# Designing a minibinder for DIP0260

The target is DIP0260, a nucleoid-associated protein from Actinomycetes. Its binding site is mostly helical and mixes hydrophobic side chains with polar and acidic ones.

Target sequence: MTQPDMSQILAQAQQMQAKLQEAQREILATTVTGTAGNGLVSIDMQGNGMVSSVTIDPKVVDADDVETLQDLLVGAFAEAHEKLGTLAEQKMGPLSQGFDGLGGMF

Starting minibinder, 91 residues: SAEERARRIAERLMRLPPERFERFLRRRGRGVPPQLVEFVVKSYQFLDEFENGGLFPKVPESFREKFLEILSKFVKRYMPDQLDEMLEELD

All structures and binding outcomes here are computational estimates, and none has been measured. Each design mutates the current lead, the best binder so far, and is compared with it.

## Glu49Phe and Ser62Arg

Problem: How does the starting binder respond to Glu49Phe in helix 3 and Ser62Arg in helix 4?

Solution: Predicted affinity increases, and both mutations are kept. Position 49 trades a hydrogen bond to target Gln24 for packing against Gln24 and Leu28. Arg62 grazes target Ser96, where serine has no steady partner. Neither mutation can be credited alone.

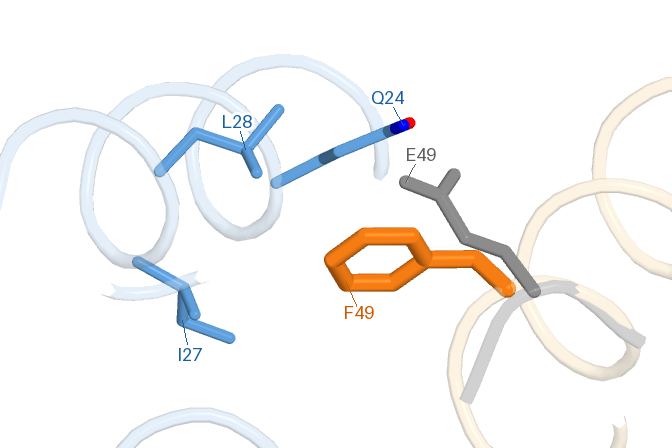
Glu49Phe, with the old side chain gray, the new one orange and target Gln24, Ile27 and Leu28 blue. The close-ups each come from a single predicted structure, whose polar contacts are dashed; the description keeps to bonds found in a majority of the models.

## Phe49Arg and Phe67Glu

Problem: What happens when Phe49Arg and, in helix 4, Phe67Glu replace rings with charges?

Solution: The modelled interaction gets weaker. Position 49 loses target Gln24 and Leu28, and position 67 loses target Phe99. Charges probably suit these largely nonpolar contacts poorly.

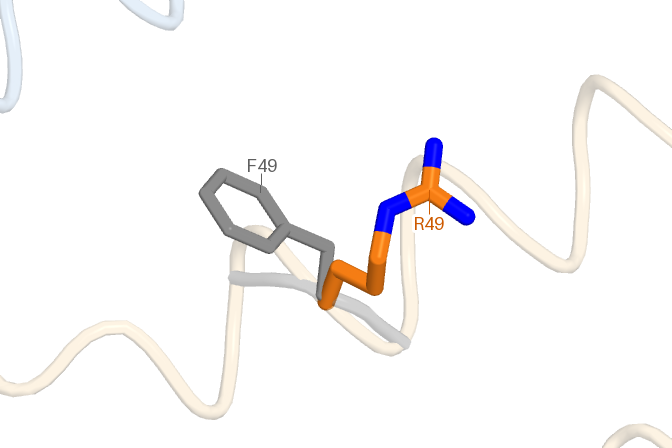
Phe49Arg, with the old binder overlaid on the new pose and no target residue near enough to draw.

## Phe56Val

Problem: What does Phe56Val do in the binder loop between helices 3 and 4?

Solution: Predicted affinity is about the same, so Phe56 stays. The ring rests on target Leu84, whereas valine only brushes Gly47, suggesting that this packing is dispensable here.

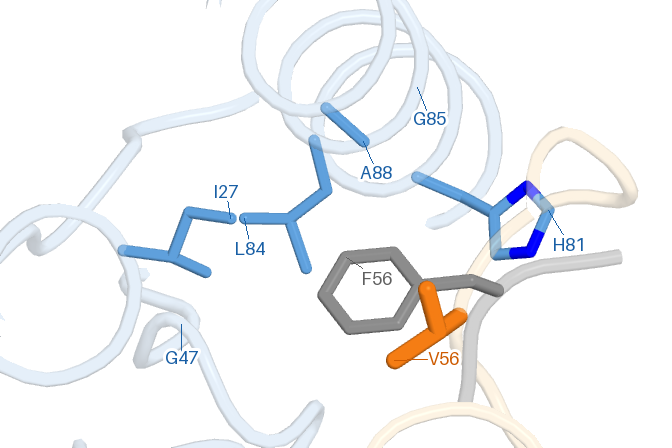
Phe56Val among target Ile27, Gly47, His81 and Leu84.

## Phe63Leu

Problem: How does Phe63Leu, a smaller hydrophobic residue in helix 4, fare?

Solution: Predicted affinity increases greatly, and this design becomes the current lead. Leucine retains target Met92, Leu95 and Phe99 while exchanging Leu20 for Ser96. Binder Ser43 also reaches target Phe99, so the smaller side chain may let the helices settle together better.

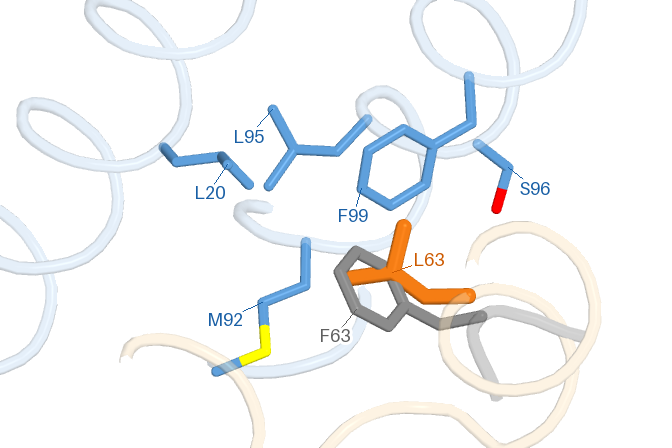
Phe63Leu with target Leu20, Met92, Leu95, Ser96 and Phe99.

## Val59Met

Problem: What follows when Val59Met lengthens a side chain early in helix 4?

Solution: The mutation is computed to be unfavorable. Valine sits against target Met92, but methionine finds no lasting contact. A compact, branched shape seems to fit better.

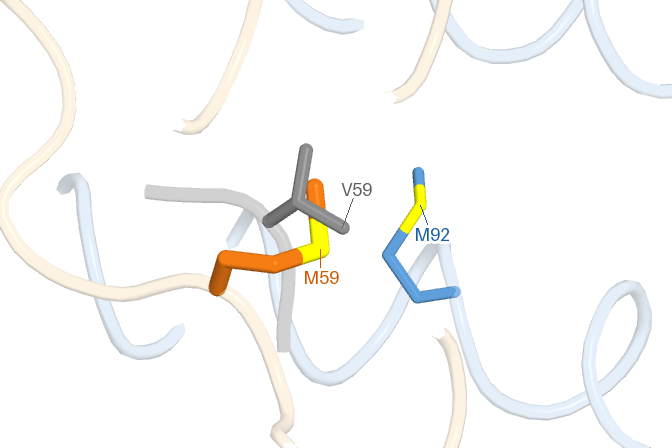
Val59Met beside target Met92.

## Leu63Pro

Problem: How does Leu63Pro compare with the current lead?

Solution: It is far inferior by the score. Proline keeps target Met92 but loses Leu95, Ser96 and Phe99. Lacking a backbone amide hydrogen, it may also distort helix 4.

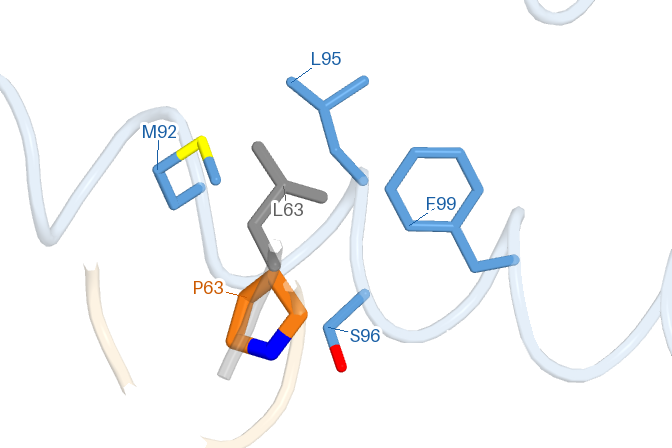
Leu63Pro with target Met92, Leu95, Ser96 and Phe99.

## Phe67Trp

Problem: What is the effect of the larger ring in Phe67Trp?

Solution: Predicted affinity decreases. Either ring meets target Phe99, but binder Ser43 loses its contact with that residue. The added bulk gains no partner of its own and may disturb neighboring packing.

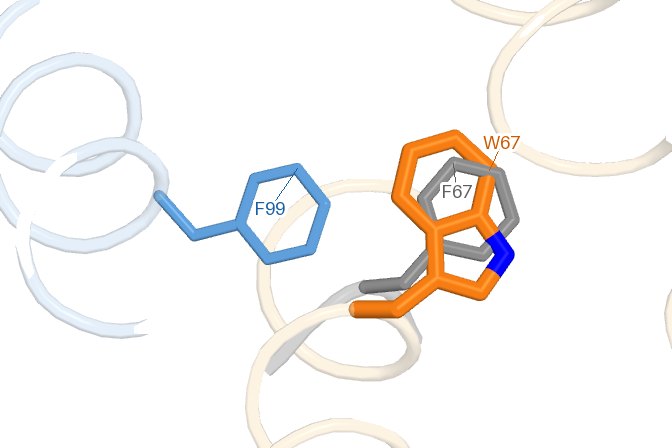
Phe67Trp beside target Phe99.

## Arg62Leu

Problem: What happens when Arg62Leu removes a charge from helix 4?

Solution: The modelled interaction gets much weaker. Arginine only skims target Ser96 and leucine has no steady partner, which hardly explains so large a change. Binder contacts elsewhere with target Gln24, Leu84 and Leu102 disappear, though others form.

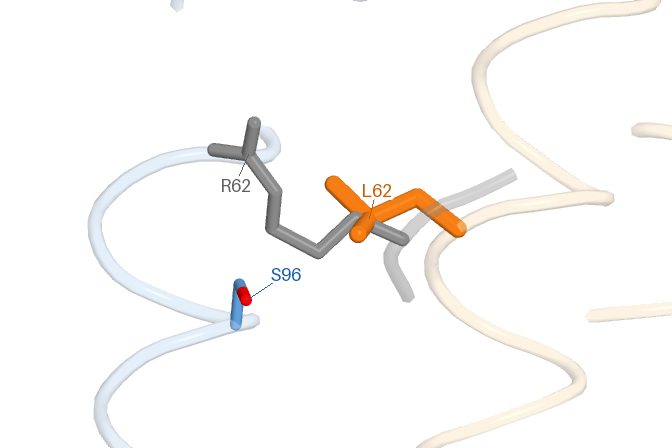
Arg62Leu near target Ser96.

## Ile70Met

Problem: How does Ile70Met, farther along helix 4, affect the design?

Solution: It is computed to be favorable and joins the current lead. Methionine preserves contacts with target Phe99, Leu102 and Phe106 and adds Gly103, perhaps because its flexible chain reaches the space beside glycine. Binder Leu36 and Phe74 also gain contact with target Phe106.

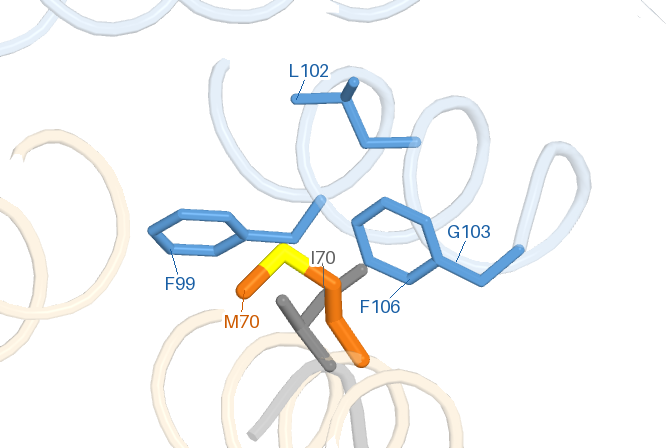
Ile70Met with target Phe99, Leu102, Gly103 and Phe106.

## Glu38Asp

Problem: What does Glu38Asp, a shorter acid in helix 3, do?

Solution: Predicted affinity holds steady, and Glu38 remains. Only a glancing contact with target Gln17 is lost, consistent with a position at the edge of the interface.

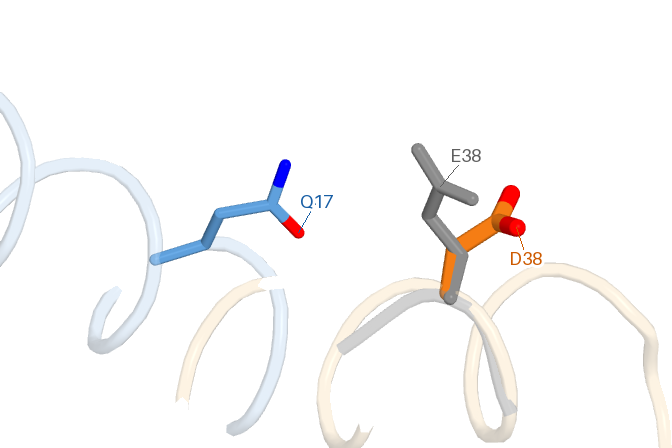
Glu38Asp near target Gln17.

## Pro60Ile

Problem: How does Pro60Ile fare near the start of helix 4?

Solution: The modelled interaction gets stronger, and the mutation is carried forward. Isoleucine keeps target Met92 and gives up Glu89. The benefit may be indirect, since binder Phe56 shifts from target His81 to Ile27 and Gly85.

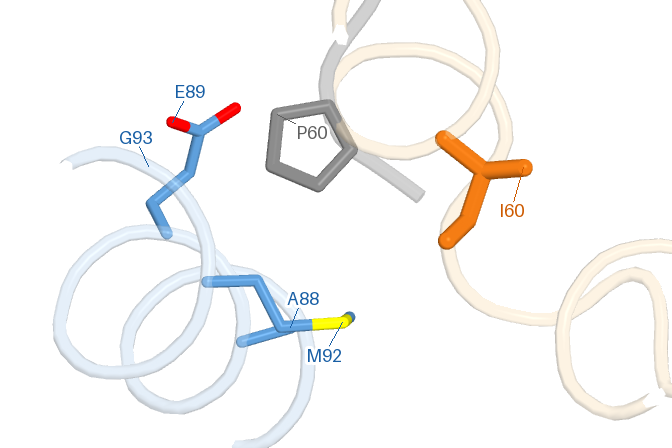
Pro60Ile with target Ala88, Glu89, Met92 and Gly93.

## Pro33Lys

Problem: What comes of Pro33Lys in the loop before helix 3?

Solution: The design is roughly level with the current lead, which keeps Pro33. Both residues lie against target Met6 and Leu10, so lysine's hydrocarbon stem may substitute for the proline ring.

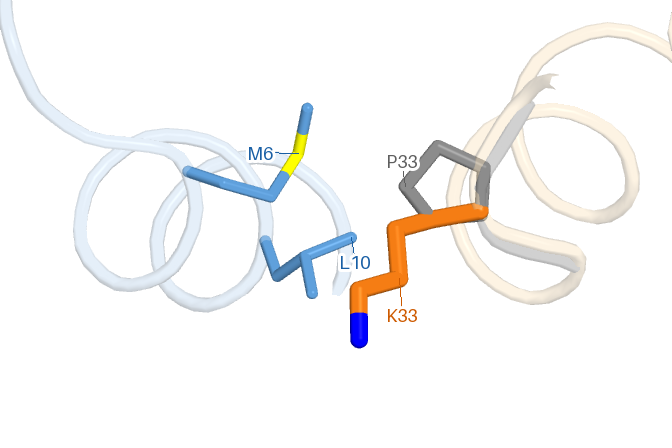
Pro33Lys beside target Met6 and Leu10.

## Lys42Leu

Problem: What happens when Lys42Leu removes a charge from helix 3?

Solution: Predicted affinity is essentially unchanged, and Lys42 stays. Either side chain leans on target Gln17, a contact that apparently needs no charge.

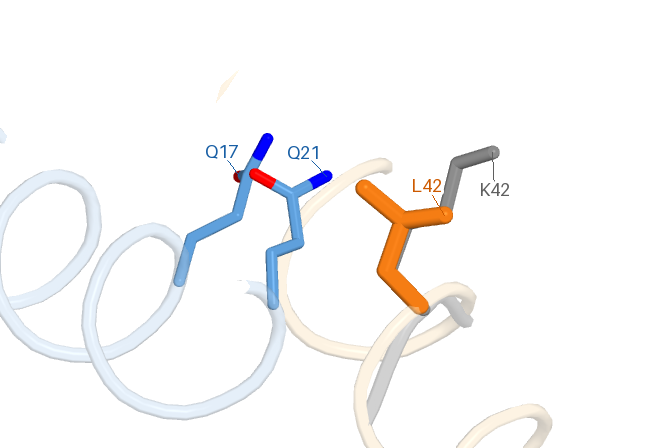
Lys42Leu with target Gln17 and Gln21.

## Phe39Val and Phe46Tyr

Problem: How do Phe39Val and Phe46Tyr act together in helix 3?

Solution: Predicted affinity decreases sharply. Valine retains target Ala13 and Gln17 but no longer reaches Met16, Phe99 or Leu102. Tyrosine keeps target Leu20 and Gln24 while trading Met92 and Leu95 for Gln21. Both positions stop bridging two helical stretches of the target, a plausible cause, though their shares cannot be separated.

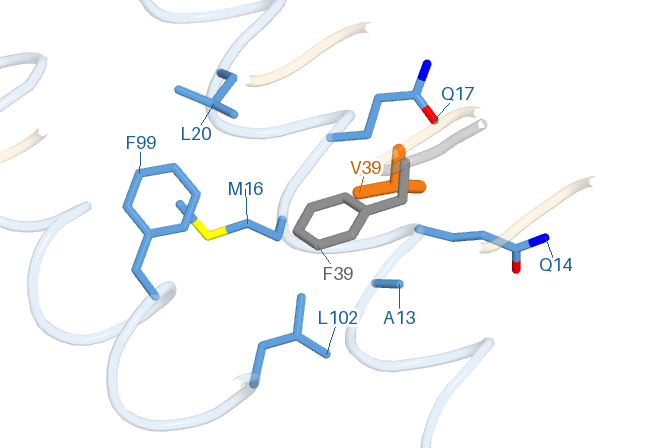
Phe39Val among target Ala13, Met16, Gln17, Phe99 and Leu102.

## Leu36Ala and Met70Ile

Problem: What results from pairing Leu36Ala in helix 3 with Met70Ile?

Solution: The pair is computed to be strongly unfavorable. Alanine loses target Ile9 and Phe106 and merely grazes Leu10, while isoleucine loses target Leu102 and Gly103. The earlier comparison at position 70 suggests that isoleucine contributes, but alanine's cost is not isolated.

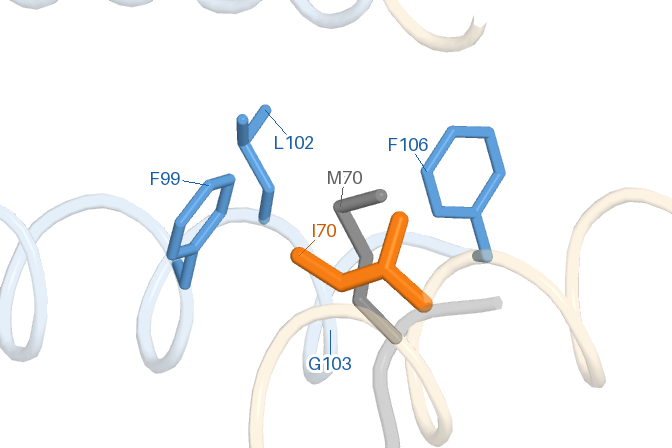
Met70Ile with target Phe99, Leu102, Gly103 and Phe106.

## Phe49Leu

Problem: How does Phe49Leu, hydrophobic but not aromatic, compare?

Solution: The modelled interaction is about as strong, and Phe49 remains. Leucine keeps target Gln24 but loses Leu28, which binder Phe50 picks up, possibly compensating.

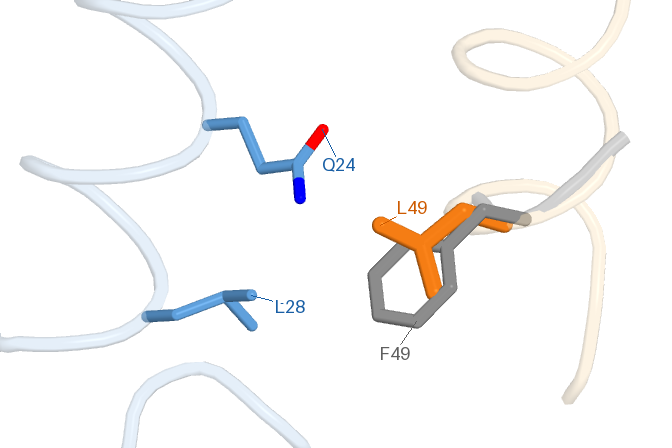
Phe49Leu beside target Gln24 and Leu28.

## Lys66Glu

Problem: What does the charge reversal Lys66Glu do in helix 4?

Solution: Predicted affinity scarcely moves, and Lys66 stays. A salt bridge to target Asp100 gives way to neighboring negative charges, yet packing against target Ser96 and Phe99 persists. That bridge seems to contribute little.

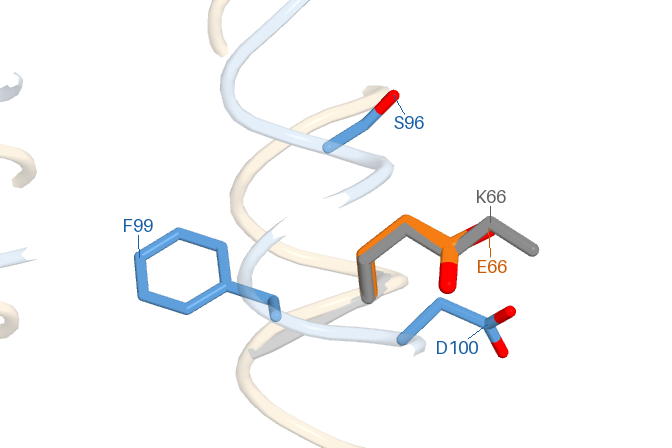
Lys66Glu with target Ser96, Phe99 and Asp100.

## Ser43Val and Leu63Phe

Problem: How does Ser43Val in helix 3 fare alongside Leu63Phe?

Solution: The design is inferior by the score and is set aside. Position 43 still touches target Phe99, and Phe63 adds target Leu20 to leucine's contacts. However, binder Phe39, Phe46 and Phe56 lose target Phe99, Leu95 and Met92, respectively. Crowding by the ring would fit the earlier result at position 63, although valine may contribute.

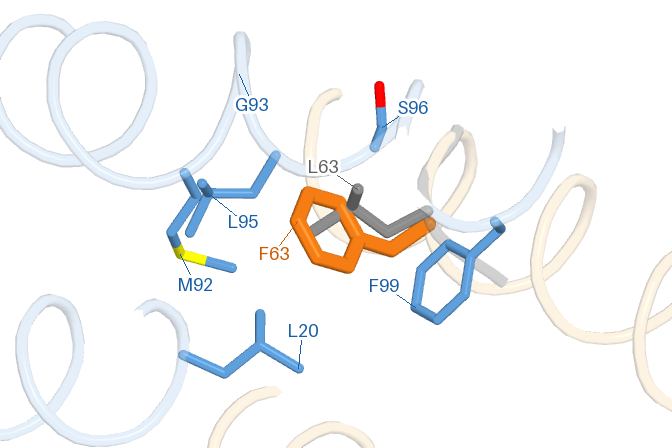
Leu63Phe among target Leu20, Met92, Leu95, Ser96 and Phe99.

## What this target wants from a binder

The best design carries Glu49Phe, Pro60Ile, Ser62Arg, Phe63Leu and Ile70Met. Its predicted affinity is far above that of the start, and its interface is modelled with confidence.

Final sequence: SAEERARRIAERLMRLPPERFERFLRRRGRGVPPQLVEFVVKSYQFLDFFENGGLFPKVIERLREKFLEMLSKFVKRYMPDQLDEMLEELD

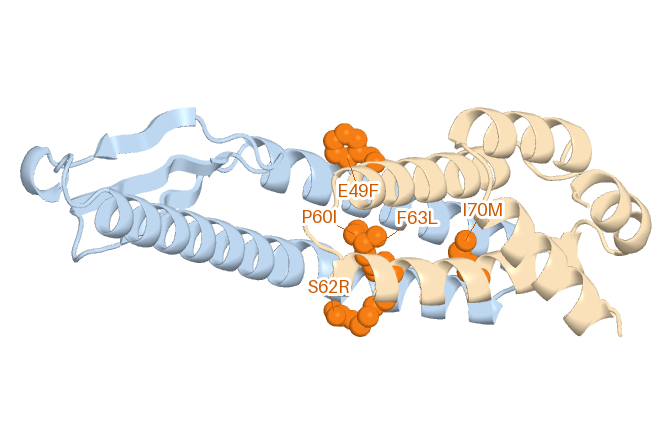
The final complex, with the target pale blue, the binder pale orange and side chains that differ from the start as orange spheres.

The predictions favor a hydrophobic face on binder helices 3 and 4 that covers target Met92, Leu95, Phe99, Leu102 and Phe106. On helix 3, Leu36, Phe39 and Phe46 bridge this strip and the target's N-terminal helix, although their support comes from paired mutations. Position 49 accepts phenylalanine or leucine.

On binder helix 4, the predictions favor branched Val59 and Ile60, medium-sized Leu63, aromatic Phe67 and flexible Met70. Arg62, which forms a salt bridge with target Glu89 in the final model, is much preferred to leucine. Binder positions 33, 38, 42, 56 and 66 tolerate the mutations tried.

The models argue against proline at 63, extra bulk at 59, 63 or 67, and the paired mutations that trim or charge the hydrophobic face.